Designing a nanobody against nucleoside 2-deoxyribosyltransferase

A glutamate projects from a helix otherwise rich in small, nonpolar residues, placing a negative charge beside a patch of leucine, isoleucine and tyrosine. It is the landmark of our site on the target, nucleoside 2-deoxyribosyltransferase from Pseudomonadota. All structures and effects described here come from computational prediction, and no binding has been measured.

Target sequence: MKRIYIAGPMTGMPDLNFPAFHAAAGALRGEGYDVVNPAEINADPAAGWLECMRKDIRELVTCEAIYLLPGWEGSRGARLEARIAEGLGFQMIFAEVARAEMEVM

Starting nanobody (VHH): EVQLVESGGGLVQPGGSLRLSCAASGFTLSYRYMSWVRQAPGKGLEWIGRIIYDGSTDYNPSLKSLVTISRDNSKNTLYLQMNSLRAEDTATYYCARYSVLNPNTLDIWGQGTTVTVSS

Backbone model:
Amino acid sequence: MKRIYIAGPMTGMPDLNFPAFHAAAGALRGEGYDVVNPAEINADPAAGWLECMRKDIRELVTCEAIYLLPGWEGSRGARLEARIAEGLGFQMIFAEVARAEMEVM
Amino acid sequence: EVQLVESGGGLVQPGGSLRLSCAASGFTLSYRYMSWVRQAPGKGLEWIGRIIYDGSTDYNPSLKSLVTISRDNSKNTLYLQMNSLRAEDTATYYCARYSVLNPNTLDIWGQGTTVTVSS
Repeated sequence: MKRIYIAGPMTGMPDLNFPAFHAAAGALRGEGYDVVNPAEINADPAAGWLECMRKDIRELVTCEAIYLLPGWEGSRGARLEARIAEGLGFQMIFAEVARAEMEVM
Repeated sequence: EVQLVESGGGLVQPGGSLRLSCAASGFTLSYRYMSWVRQAPGKGLEWIGRIIYDGSTDYNPSLKSLVTISRDNSKNTLYLQMNSLRAEDTATYYCARYSVLNPNTLDIWGQGTTVTVSS
């Protein structure tokens, strides 16, 4: 079972963007993947950024793919995670959905 | 198993309205990006729009004034409301699911429901 880490912006987002993380986790788990969802790991918004990032990186390195939510490029944490994932040879999956018109035209 | 079943098509007069339904089974609709696509007789596929996990919608600009996509998560059902229908809206209408790993592609399609706009 491929183990997939979800990365994306949290800080400054409504509800820490947790709804987006949980929807992605549900979709990926529904396809049979093993999912590491930082919104499940870092549920305490009072936890410091570095503490959360260390926990997240420990989980990230156990994964084989990274699932990058829309807006990840603007997130310091997600950019760091993507850089680590790329360096470790992960499959890089971009969740930003283009209009399917490019596939049906 | 994963399945999409459209319903609600039929004959409608010009200027009329119609609501199509798409019942999803084998997956949770609200976790997925979903689309409506149509194909008029003798023409290619035309993307109508999409709805994503938070209920946000995005539409083909040429159809935006005509259509509304919605869903009922408790029924695991997607809807397409069409208003002010014209003869050129005669088509087979499909609901489709975006691939989670290849989000530029639609991986599951219904069989379609046919709408005929004629007096």

Numbering runs sequentially along each chain and follows no antibody scheme. In the starting model the glutamate, target E31, forms salt bridges with binder R32 and R97. The binder's CDR1 and CDR2 loops lie along that helix, CDR3 covers the adjoining patch, and the framework meets the target's C-terminal stretch. Each mutant is built on the current lead, the best design so far, and compared with it.

1. The mutant combining Y33V, R50W, L101F and N104M is predicted to bind far more weakly than the starting design. In the current lead, binder R50 and N104 hydrogen-bond to the backbone of target V97 and A98, while binder Y33 rests on target V97 and binder L101 on target Y33 and I93. The mutant cannot be placed reliably. Losing the polar side chains may hurt, but no single swap can be blamed.

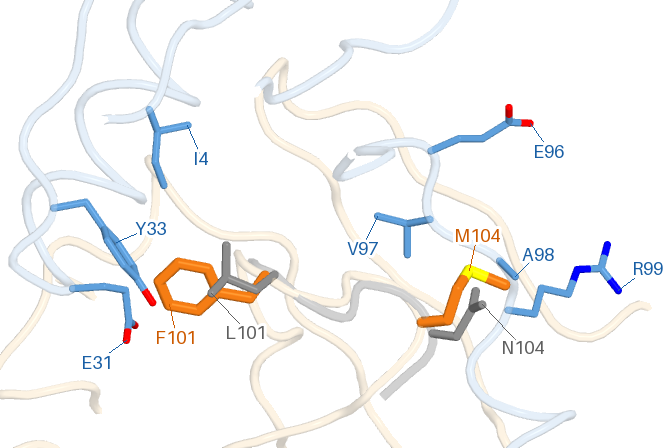
N104M and L101F laid onto the earlier pose near target Y33, V97 and A98, with old side chains gray, new ones orange and target residues blue. In every panel, a dashed line is a polar contact in that particular model; a bond that most other predictions lack is treated as absent in the text.

2. With V100L in CDR3, the nanobody is predicted to bind more weakly. Valine fits against target L28, E31 and Y67, and its backbone hydrogen-bonds to Y67. Leucine touches target A27, L28 and Y67 but lacks that bond, suggesting that the longer side chain displaces the loop's backbone.

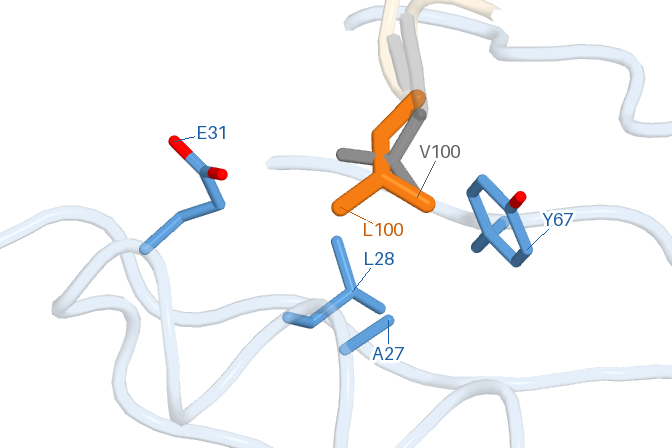
V100L among target A27, L28, E31 and Y67.

3. Together, D58Q, Y59E, V100N and P103V make predicted binding much weaker. Binder D58 only grazes target R99, and binder Y59 has no lasting contact. The other swaps affect the nonpolar contacts of binder V100 and a proline lying on target A95, E96 and V97. These are the likelier culprits, although there is no dependable model of the mutant to check.

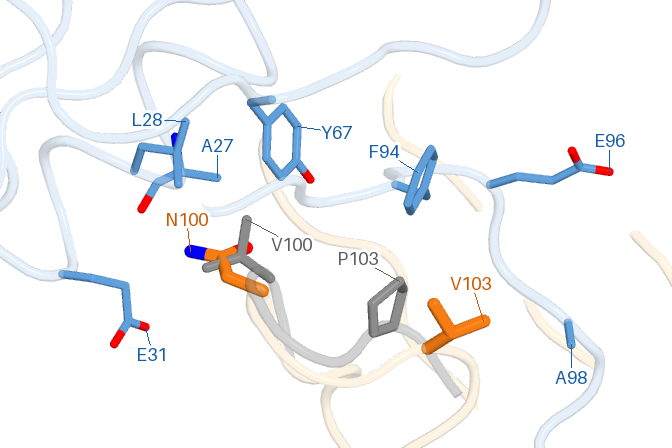
V100N and P103V overlaid on the earlier pose, near target L28, Y67 and E96.

4. The CDR1 pair Y31W and Y33D is predicted to bind far more weakly. The two tyrosines lie against target G26 and A27, and target V97, respectively. Extra bulk at the helix or a charge beside the valine could be responsible, but the mutant's placement is too uncertain to say.

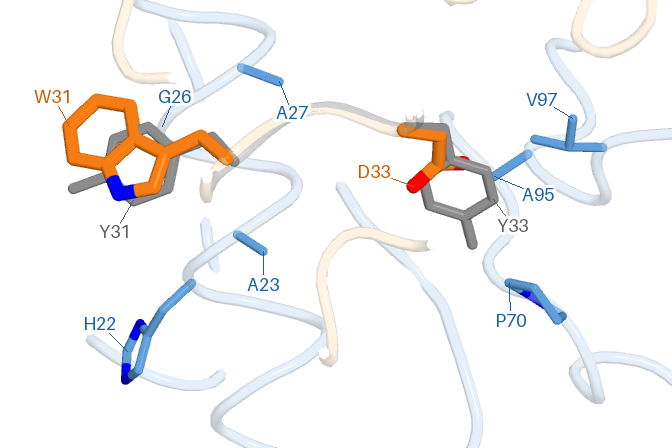
Y31W and Y33D on the earlier pose, with target G26, A27 and V97.

5. Y31F leaves predicted binding about the same. Phenylalanine still covers target G26 and A27 and also reaches A23, so the tyrosine's hydroxyl appears to add little on this nonpolar face. The starting design remains the current lead.

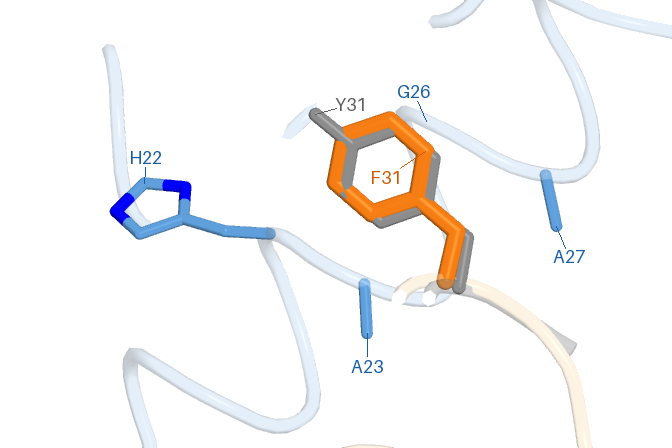
Y31F beside target A23, G26 and A27.

6. Carrying I52E and Y53W in CDR2, the mutant is predicted to bind more tightly. Binder position 52 has no steady contact before or after, and tryptophan meets the same target P19, A20 and A23 as tyrosine. Its broader ring may cover those small residues better, though the swaps are not separated. The gain comes even as binder V100 loses its backbone bond to target Y67. Both swaps carry forward.

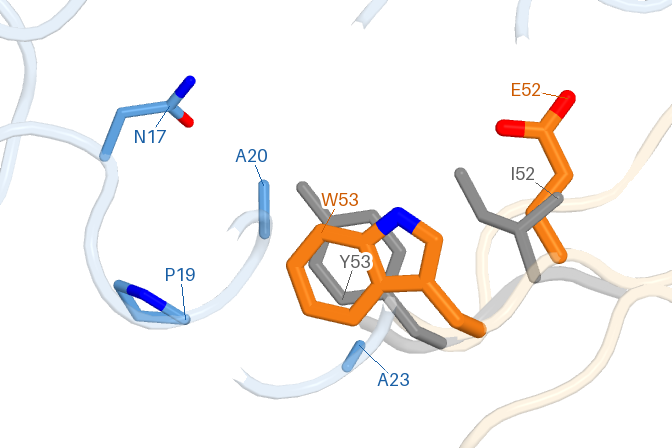
Y53W and I52E with target P19, A20 and A23.

7. Y31R with V100S weakens predicted binding greatly. In the current lead, binder Y31 covers target A23, G26 and A27, and binder V100 sits against target L28, E31 and Y67. Charged or polar replacements probably suit these largely nonpolar surfaces poorly, but no trustworthy complex emerges to show it.

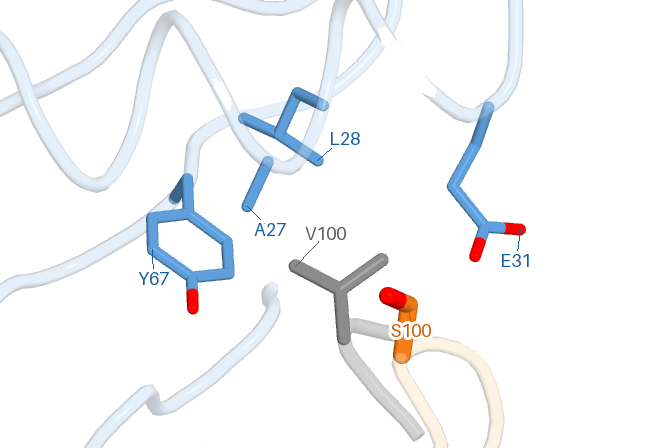
V100S superimposed on the earlier pose, among target L28, E31 and Y67.

8. The combination E52R, Y98H, L101T and N102R is predicted to bind more tightly. Binder R52 forms a salt bridge with target E96, which the former glutamate could not offer. As the nanobody shifts, its Y33 leaves target V97 and also hydrogen-bonds to E96. Binder H98 touches target M102 where tyrosine touched V97, binder T101 meets target I93 as well as target Y33, and binder position 102 stays out of contact. The network around target E96 is a plausible source of the gain, but the credit belongs to the set. All four swaps join the current lead.

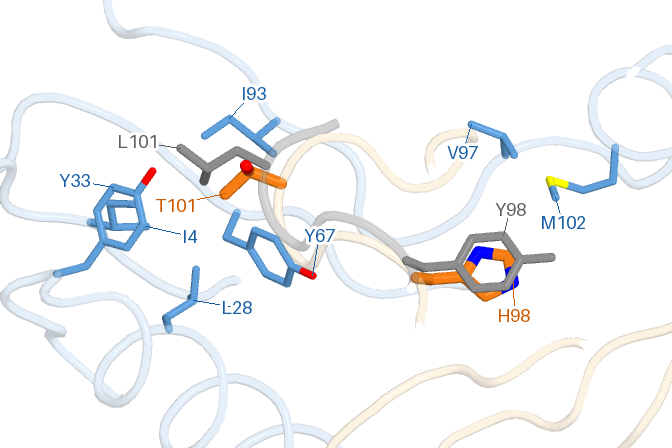
L101T and Y98H with target Y33, I93, V97 and M102.

9. D107K is predicted to bind far more weakly. Binder D107 lies close to target E31, so reversing its charge looks attractive on paper, yet the mutant finds no reliable position on the target. The interface contacts do not explain this. Perhaps the aspartate supports CDR3 or balances binder R32 and R97, which already engage that glutamate.

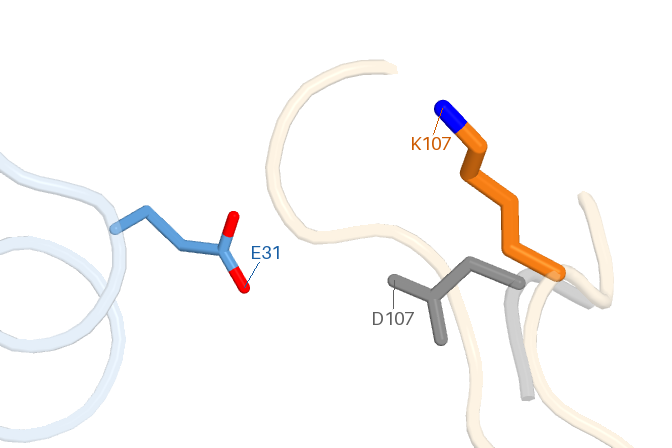
D107K laid onto the earlier pose beside target E31.

10. Predicted binding falls steeply with Y31F, W53V, H98Y and T101V. In the current lead, binder W53 spreads over target A20, A23, A24, L69 and A95, more surface than valine could cover. Since Y31F alone is neutral in an earlier background, suspicion falls on that lost ring and on the CDR3 swaps facing target M102, Y33 and I93. The mutant's geometry is too uncertain to decide.

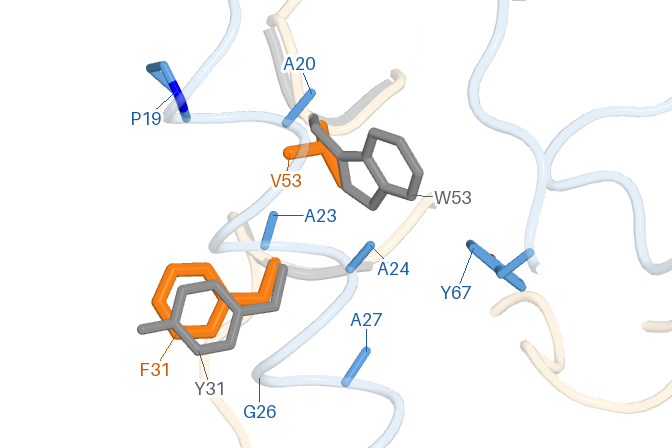
W53V and Y31F on the earlier pose, along target A20, A23, A24 and G26.

11. The mutant with Y33R and T101S is predicted to bind much more weakly. It replaces the tyrosine bonded to target E96 and removes a methyl group from the threonine facing target Y33 and I93. No convincing complex results, so offering E96 another positive charge is not enough to make up for these changes.

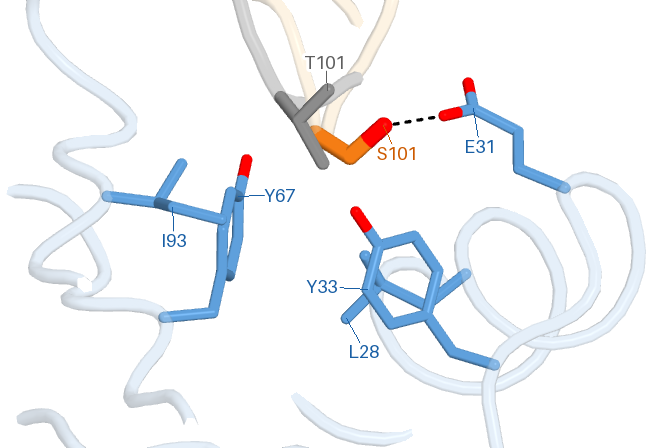
T101S near target Y33, Y67 and I93.

12. Y33F and L106H bring a large drop in predicted binding. Binder L106 only brushes target M102 and M105, whereas binder Y33 both leans on and hydrogen-bonds to target E96. The missing hydroxyl is a reasonable explanation, but with the mutant's placement unresolved, the histidine cannot be excluded.

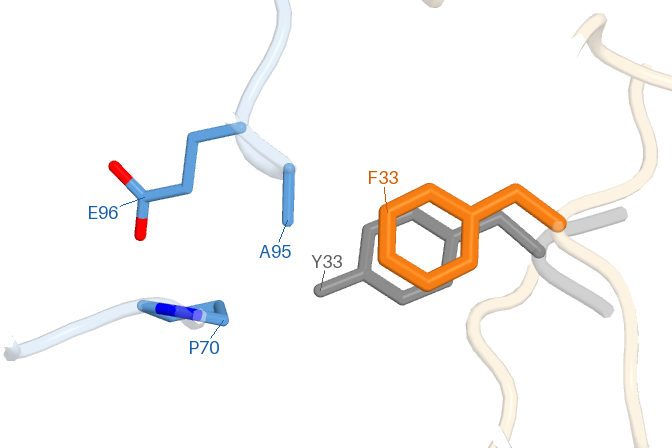
Y33F beside target P70, A95 and E96.

13. With Y33S, Y59W, V100T and L106M, the nanobody is predicted to bind far more weakly. Binder T100 keeps valine's contacts and adds hydrogen bonds to target E31, binder M106 reaches target V104, and binder W59 finds no steady partner. Meanwhile binder S33 loses target E96, and binder W47 leaves target E103 and M105. The new hydrogen bonds apparently do not offset these losses.

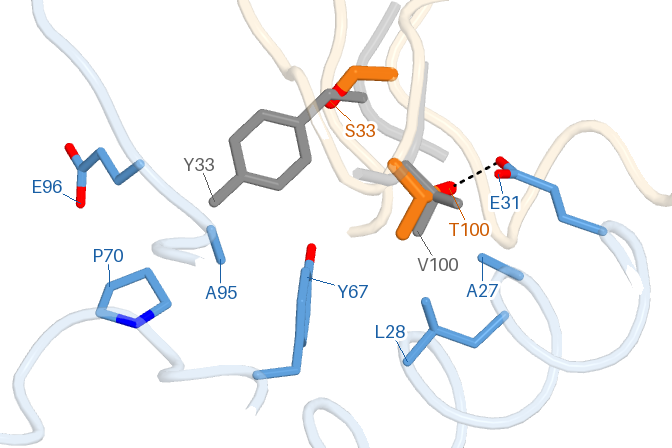
V100T and Y33S with target L28, E31, Y67 and E96.

14. R52E and W53Y, which restore two earlier residues, give a mutant predicted to bind more weakly. The salt bridge from binder position 52 to target E96 disappears, as does binder Y33's bond to that residue. Binder Y53 covers target P19, A20 and A23, without tryptophan's reach to A24, L69 and A95. This supports the value of arginine and tryptophan as a pair without ranking them.

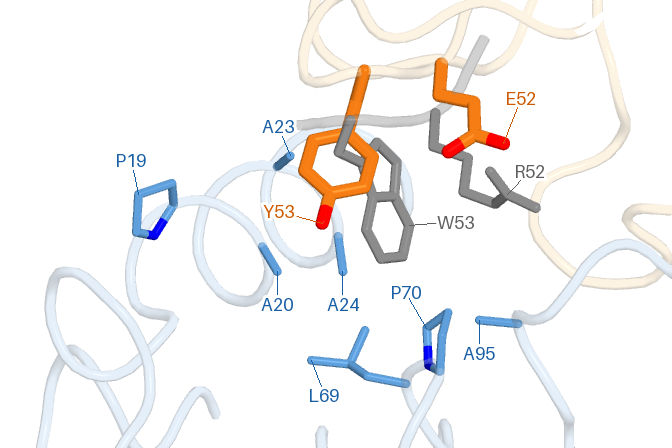
W53Y and R52E with target P19, A20, A23 and A24.

15. H98A on its own is predicted to bind far more weakly. Histidine rests against target M102, and the alanine mutant has no well-defined place on the target. Because earlier leads carry tyrosine here, a ring may be needed to fill space at the interface or to support CDR3.

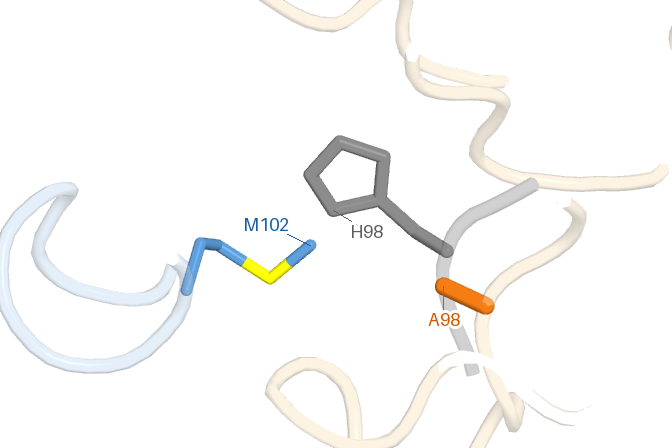
H98A next to target M102.

16. The CDR1 swap L29F is predicted to bind more tightly. Neither leucine nor phenylalanine keeps contact with the target, so the effect is presumably indirect, perhaps through packing beneath the loop. Elsewhere, binder Y31 gains target A27 and binder V100 gains target E31, while binder R50 and R52 lose packing against target E96 yet form salt bridges with it. F29 becomes part of the current lead.

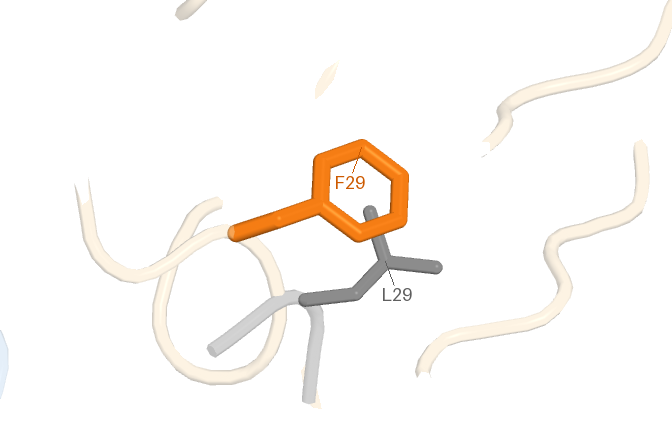
L29F, with no target residue near enough to be drawn.

17. R32W together with D58Q makes predicted binding much weaker. Tryptophan touches target A27 and E31 but cannot reproduce arginine's salt bridge to E31. Binder position 58 moves from target R99 to A98, and the hydrogen bonds from binder Y33 to target E96 and from binder R50 to target V97 vanish. The lost charge pair is a likely contributor, though it is not tested alone.

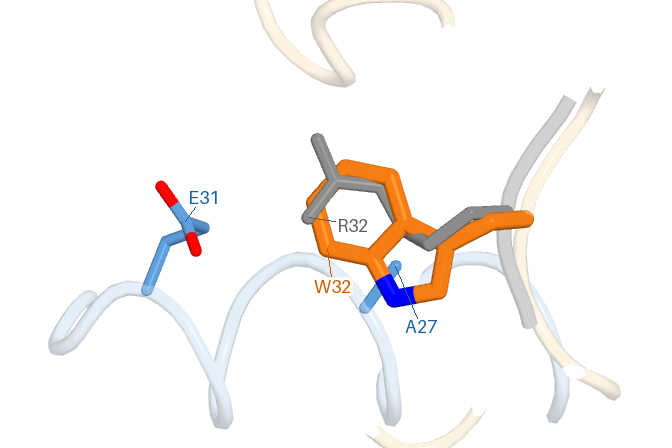
R32W against target A27 and E31.

18. Y33S alone is predicted to bind far more weakly. Serine has a hydroxyl but seems too short to bring it to target E96, and it makes no lasting contact. Binder V37, V100 and P103 also lose their contacts with target M105, E31 and V97, respectively. The tyrosine may therefore help seat the whole interface, which fits the poor showing of every mutant that replaces it.

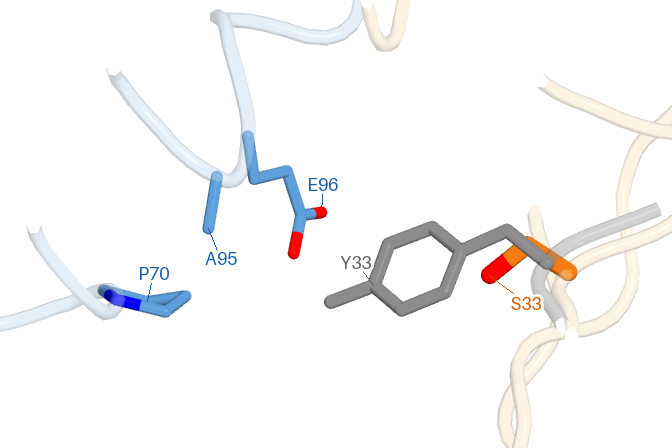
Y33S near target P70, A95 and E96.

19. Under the swap T101L, the nanobody is predicted to bind more weakly. Both side chains touch target Y33 and I93, so the local contacts do not explain the difference. Farther away, binder V37 and W47 lose target M105, while binder L45 and W47 pick up target V104. The larger leucine may alter how the nanobody sits, and threonine stays.

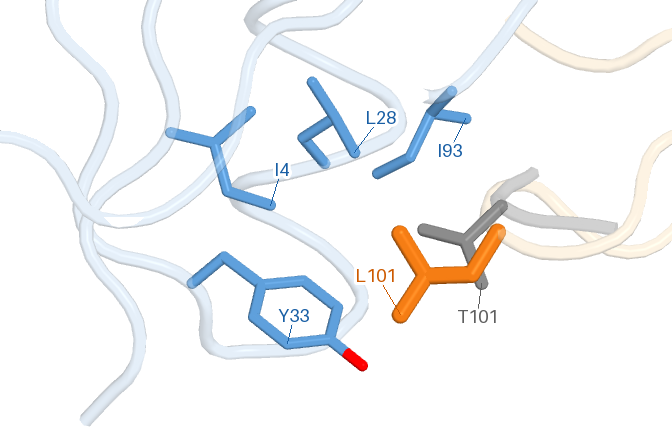
T101L among target I4, L28, Y33 and I93.

The best design overall is mutant 16, which differs from the start by L29F, I52R, Y53W, Y98H, L101T and N102R. It is predicted to bind far more tightly than the starting nanobody, and its interface is modelled with confidence.

Final sequence: EVQLVESGGGLVQPGGSLRLSCAASGFTFSYRYMSWVRQAPGKGLEWIGRIRWDGSTDYNPSLKSLVTISRDNSKNTLYLQMNSLRAEDTATYYCARHSVTRPNTLDIWGQGTTVTVSS

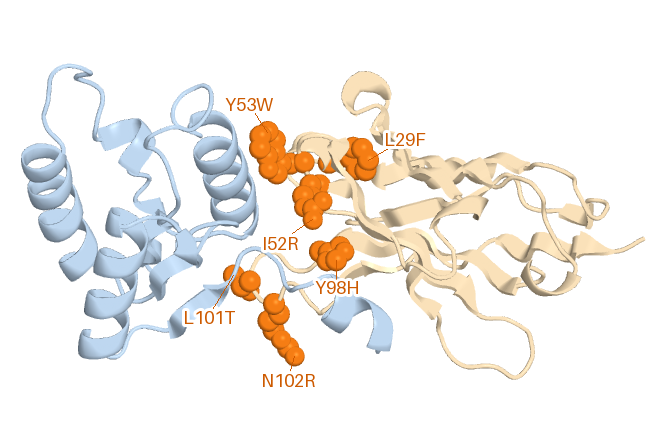
The whole final complex, with the target pale blue, the binder pale orange and side chains that differ from the start as orange spheres.

The predictions favor a binder that answers two target glutamates. Target E31 pairs with binder R32 and R97, while target E96 pairs with binder R50 and R52 and takes a hydrogen bond from binder Y33. Over the small residues of the target helix, they favor aromatic rings: tyrosine or phenylalanine at binder position 31, and tryptophan at 53, although the latter is only tested alongside other swaps. Away from the contacts, phenylalanine is preferred to leucine at binder position 29.

In CDR3, the models favor a ring such as histidine at 98, compact branched side chains at 100 and 101 (valine and threonine), and the native aspartate at 107. Binder P103 and framework W47 complete the contact with the target's C-terminal stretch. The swaps to avoid are those that shrink binder Y33 or H98, put leucine at 100 or 101, or turn D107 into lysine. Combinations that remove binder R32 or W53 also weaken predicted binding.